Tuning a minibinder against a lipocalin-like protein

Our target is a lipocalin-like domain-containing protein from Burkholderiales.

The target sequence is: MDSARLFGRWQAQFDAGAGGTPTQAALQLERNQQFGGSLSGTITRDAAKAQVAGDVDNGVFTLEESSDGNAITATWTGQIVEGSCGREIRGVWKSVPGHTEHDFVLRKQANWQ

The starting minibinder is: SNLSVEEAREALVRAFERALAASPGGAVAQALMEIIRFLKRQAKERGDEEFLRGVEEVKQAYIEGEITPEQLIDRLAELLAEDRAIQEAFLAQ

Every structure and binding effect here is a computer prediction, not a measurement.

We begin with two swaps in the binder's second helix, A29M and E34D. A29 makes a backbone hydrogen bond with target G69, while E34 hydrogen-bonds to target N32 and leans on N32 and F35. Should the pair be adopted, the target is predicted to be held more tightly, so we keep both. D34 preserves the glutamate's contacts. M29 retains the backbone bond and spreads over target V52, A53, E64, S66, N70 and I72. That added packing is the likely source of the gain, though the swaps arrive together.

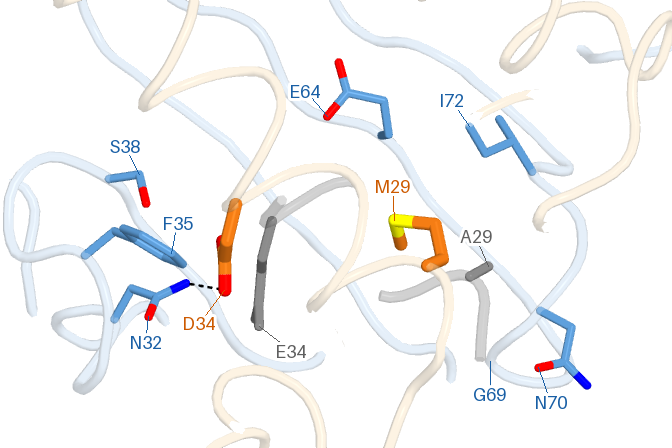
A29M and E34D near target N32, F35, G69 and I72, with old side chains gray, new ones orange and target residues blue. Throughout, dashed lines are the polar contacts of just the one model drawn; a bond that most other predictions lack is treated as absent in the text.

Next is Y62N, in the binder's third helix. The tyrosine rests against target I72 and hydrogen-bonds to the backbone of N70. The modeled complex suggests that this swap loosens binding relative to the best design so far, and tyrosine stays. Asparagine loses the hydrogen bond and only grazes I72. A short polar side chain is probably a poor substitute for a ring beside that isoleucine.

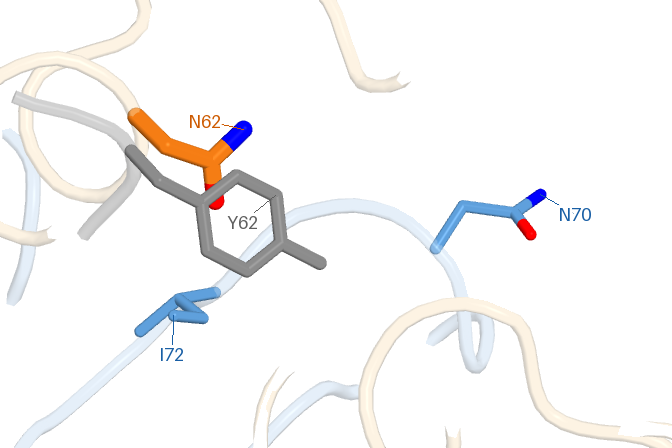
Y62N beside target N70 and I72.

Now take R37Q, in the second helix. The arginine lies over target G54 and D55, hydrogen-bonds to T62 and forms a salt bridge with the target's E64. Here's what the swap does to this binder: it leaves predicted affinity about the same, so we keep arginine. Glutamine settles against target S38 and D55, while binder K59 picks up a salt bridge to the target's E64, which may offset the loss.

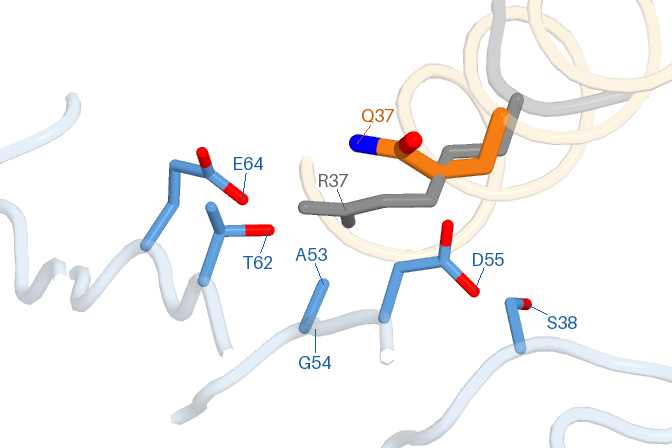
R37Q among target S38, G54, D55, T62 and E64.

One residue along comes F38I, where the binder's phenylalanine sits against target F35. Should this swap be adopted, the target is expected to be held far more weakly, and we leave it behind. Isoleucine still touches F35, but binder I35 loses its contact with that ring, and binder R37 its hydrogen bond to target T62. A branched side chain may fit less well than a flat aromatic one, unsettling its neighbors.

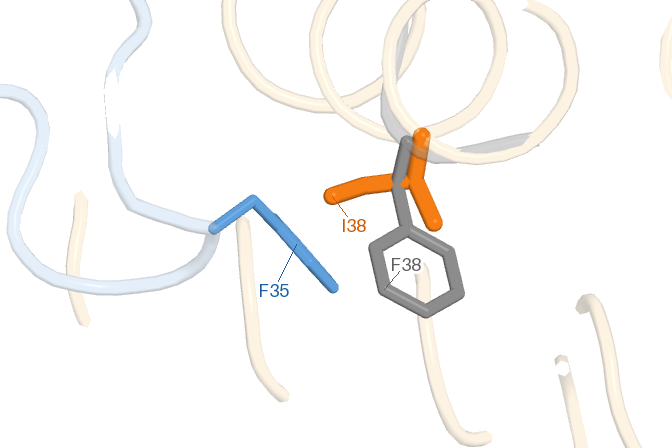
F38I next to target F35.

The next design pairs R37L with I63H. R37 has its polar links to target T62 and E64, and I63, in the third helix, touches target E64 and I72. The modeled complex suggests that the pair loosens binding, so neither is kept. Leucine lies on target S38, G54 and D55 without those links. Histidine keeps the isoleucine's contacts and hydrogen-bonds to the target's E64, while the binder's own E64 lets go of target H99. Since glutamine was tolerated at 37, I suspect the histidine, or leucine's poor match to a polar patch.

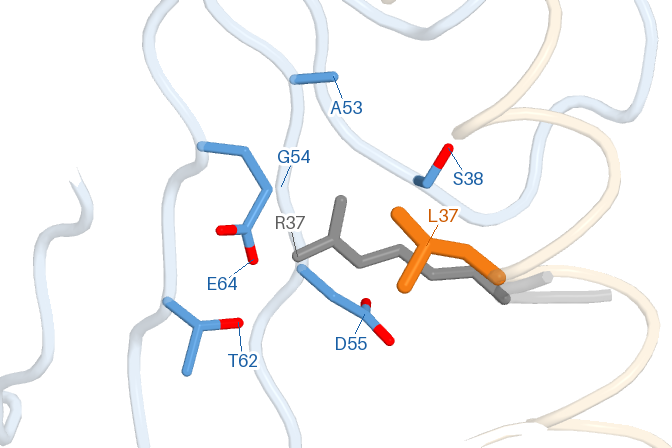
R37L among target S38, G54, D55, T62 and E64.

We return to that arginine with R37T, alongside E64R in the third helix, where the binder's glutamate hydrogen-bonds to target H99. Here's what the pair does: predicted affinity hardly moves, and we adopt neither. Threonine touches target G36 and S38, and R64 only brushes target V96. Binder A15 and A19 come against target F35, perhaps compensating for the lost polar bonds.

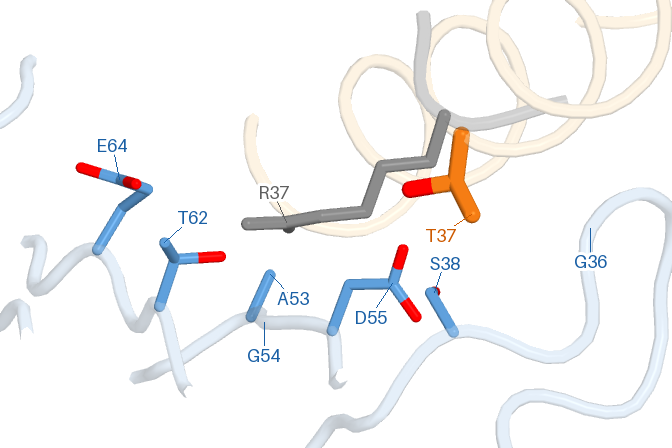
R37T with target G36, S38, D55, T62 and E64.

Now we try A27T, in the loop before the second helix, where alanine touches target Q51 and G69. Should it be adopted, the target is predicted to be held more tightly, so it joins the best design so far. Threonine touches the same residues, while binder Q30 trades a hydrogen bond to target Q51 for contact with S40. The larger side chain may fit more snugly, but the contacts give no clear explanation.

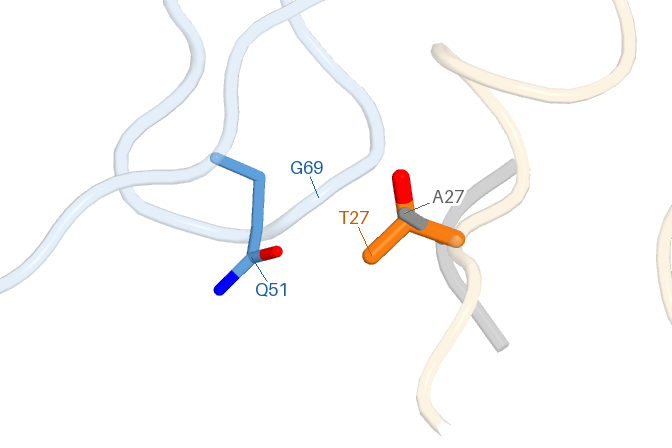
A27T beside target Q51 and G69.

Consider M29Q, at the methionine that stretches from target V52 and A53 across to I72. The modeled complex suggests that this swap loosens binding a great deal, so methionine stays. Glutamine keeps the backbone bond to target G69 and still touches S66, N70 and I72, but withdraws from V52, A53 and E64. Binder Q30 also loses its hydrogen bond to target G41. The two side chains are similar in length, so this site probably needs methionine's nonpolar character.

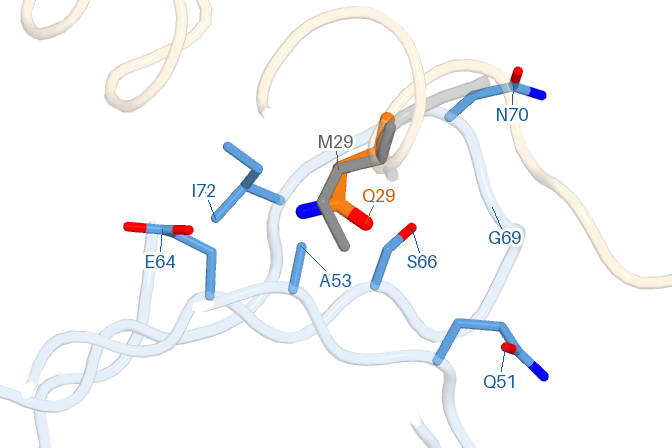
M29Q among target A53, E64, S66, G69, N70 and I72.

In the binder's first helix, we try R18H, where arginine only skims target Q34. Here's what it does to this binder: computed affinity stays about level, and we retain arginine. Histidine makes equally little contact, so this position probably contributes little.

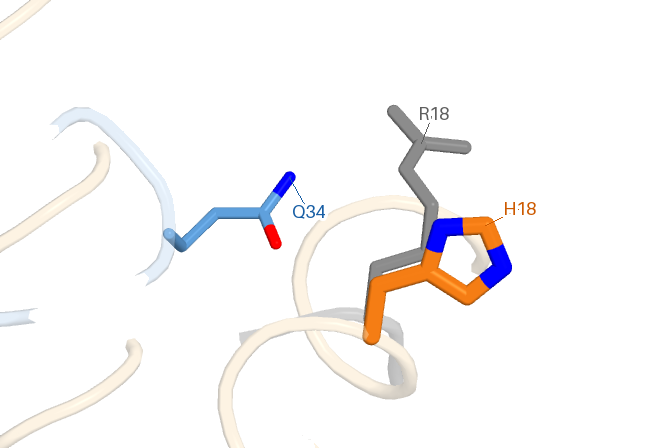
R18H near target Q34.

Next come G26E and D34A. The loop glycine has no lasting contact with the target, while the aspartate touches target N32 and F35 and hydrogen-bonds to S38. Should both be adopted, the target is expected to be held more tightly, and we carry them forward. E26 hydrogen-bonds to target N32, and A34 touches only F35. Binder S23 meets target Q33 and binder Q93 bonds to the backbone of target Q34, though binder Y62 loses its bond to target N70. The new links may help, as may removing a charge beside a ring; we cannot separate the two swaps.

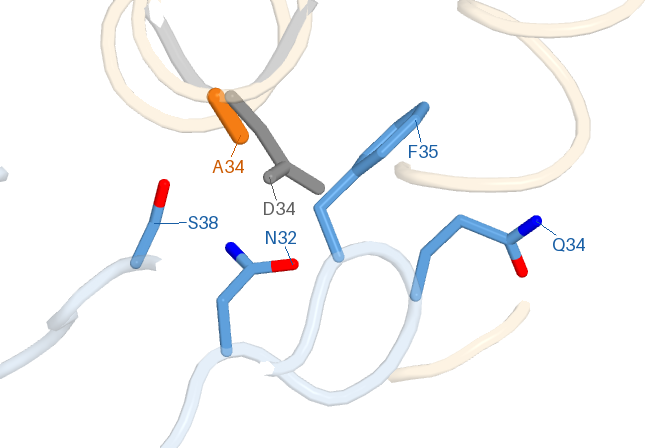
D34A among target N32, Q34, F35 and S38.

Now we combine R41E and E64T. R41, in the second helix, rests on target G37 and hydrogen-bonds to its backbone, and binder E64 bonds to target H99. The modeled complex suggests that this pair loosens binding, so we drop it. E41 makes no sustained contact, and T64 only grazes target V96. An earlier design tolerated losing the H99 bond, which points tentatively to position 41, where a negative charge may be unwelcome near target D55.

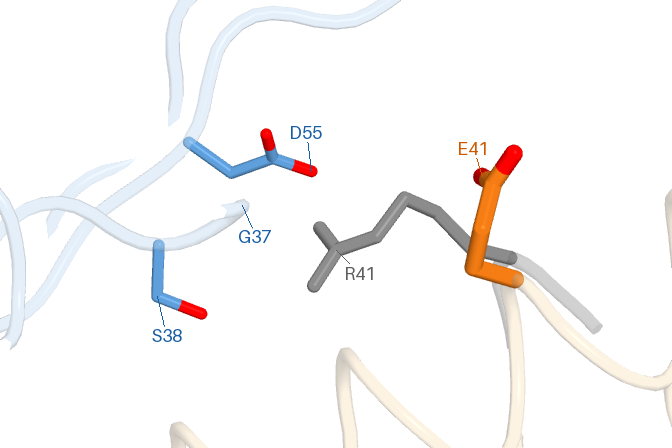
R41E near target G37, S38 and D55.

Back in the loop is G25L, at a glycine that just brushes target Q51. Here's what the swap does: it keeps predicted affinity essentially unchanged, and glycine stays. Leucine finds no stable partner on the target, so its extra nonpolar surface presumably goes unused.

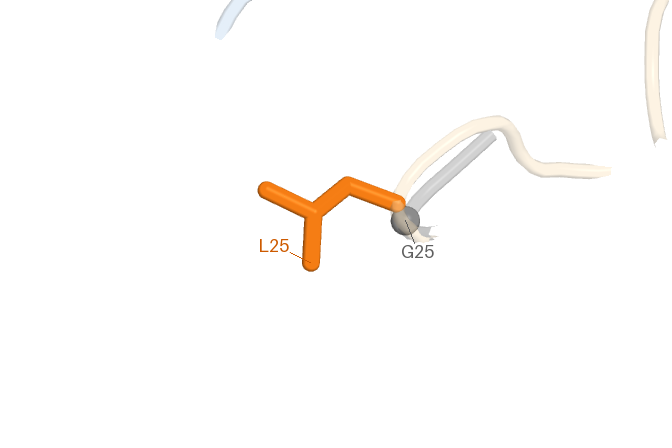
G25L, with no target residue close enough to be drawn.

The next design joins I35W and Y62S. Binder I35 sits against target F35, and Y62 against target I72. Should these swaps be adopted, the target is predicted to be held more weakly, so we take neither. Tryptophan still touches F35, but serine loses hold of the target. That echoes Y62N and suggests the missing ring is the cost, although the bulky tryptophan may share the blame.

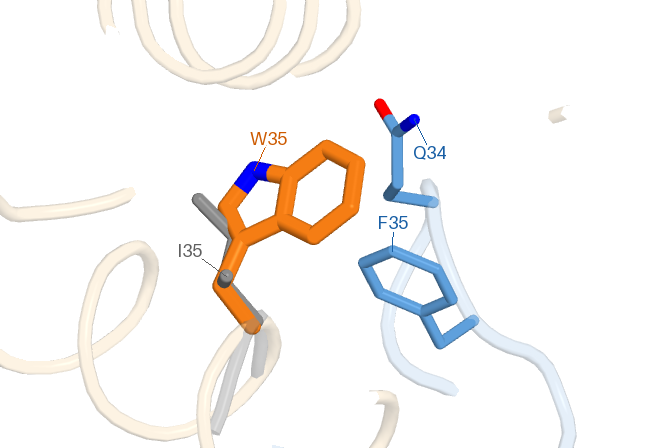
I35W beside target Q34 and F35.

Now try R41K with Q93L. R41 holds target G37, and Q93, the binder's terminal residue, touches target F35 and bonds to the backbone of Q34. The modeled complex suggests that the pair does little to binding, and we keep the originals. Lysine makes no steady contact, while leucine keeps only F35. Both hydrogen bonds thus seem dispensable, so the earlier loss with R41E may owe more to reversed charge.

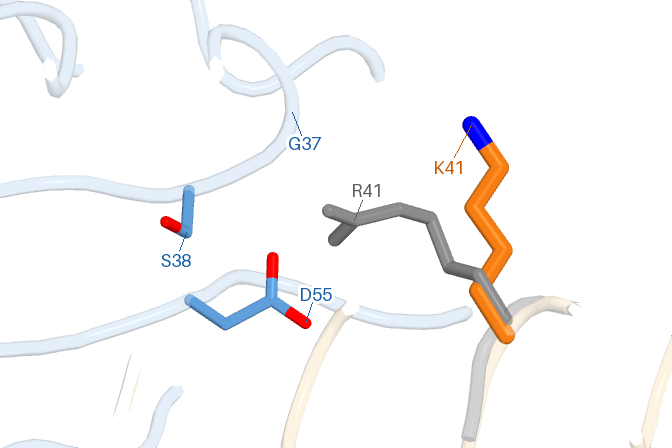
R41K near target G37, S38 and D55.

Then we have A15G and R37K. A15, in the first helix, grazes target F35, and R37 links to target T62 and E64. Here's what they do to this binder: expected affinity is about the same, so neither goes forward. Glycine remains at the fringe. Lysine keeps the salt bridge and replaces the T62 bond with bonds to the backbone of target A53 and G54, plausibly an even trade.

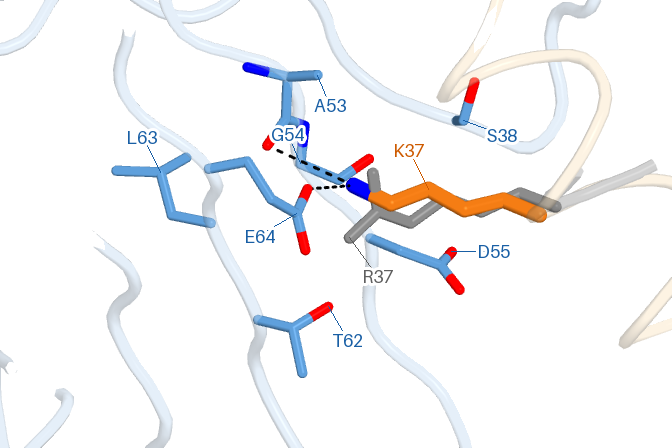
R37K among target A53, G54, D55, T62 and E64.

We turn to A34S, where the binder's alanine touches target F35. Should it be adopted, the target is predicted to be held about equally tightly, and alanine stays. Serine makes the same contact and gains no hydrogen bond to the target, so either small residue seems to serve.

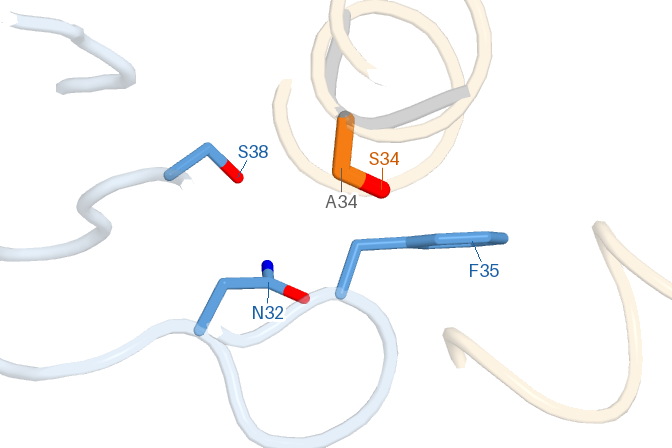
A34S among target N32, F35 and S38.

The best design overall carries G26E, A27T, A29M and E34A, the last by way of aspartate. It is predicted to bind far better than the start, with a confidently modeled interface.

Its sequence is: SNLSVEEAREALVRAFERALAASPGETVMQALMAIIRFLKRQAKERGDEEFLRGVEEVKQAYIEGEITPEQLIDRLAELLAEDRAIQEAFLAQ

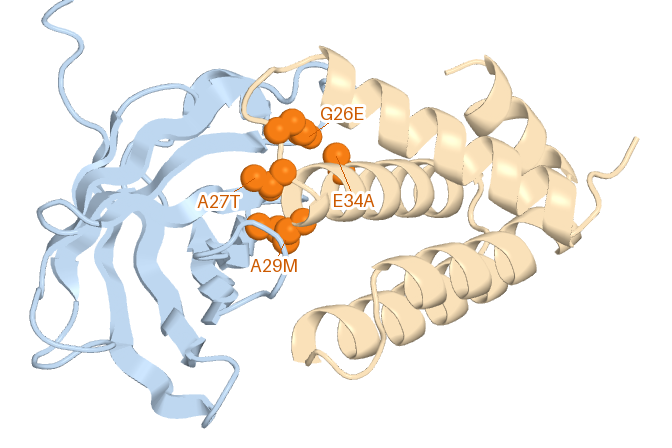
The final complex, with the target pale blue, the binder pale orange and side chains that differ from the start as orange spheres.

So what does this target want? The predictions favor nonpolar anchors above all: methionine at binder position 29, across target V52, A53 and I72; phenylalanine at 38, against target F35; and tyrosine at 62, on target I72. Around them, the favored design has backbone bonds from binder V28 and M29 to target G69, and hydrogen bonds from binder Q30 to target G41 and V52, though those bonds are never tested directly.

The predictions also favor threonine at binder 27 and, as a pair, glutamate at 26 with a small residue at 34. Position 37 accepts several polar side chains, position 41 seems best kept positive, and the isoleucines at 35 and 63 are safest left alone. Positions 18 and 25 gain nothing from the swaps tried. What the predictions tell us to avoid is a polar residue at 29, a small polar one at 62, or giving up the ring at 38.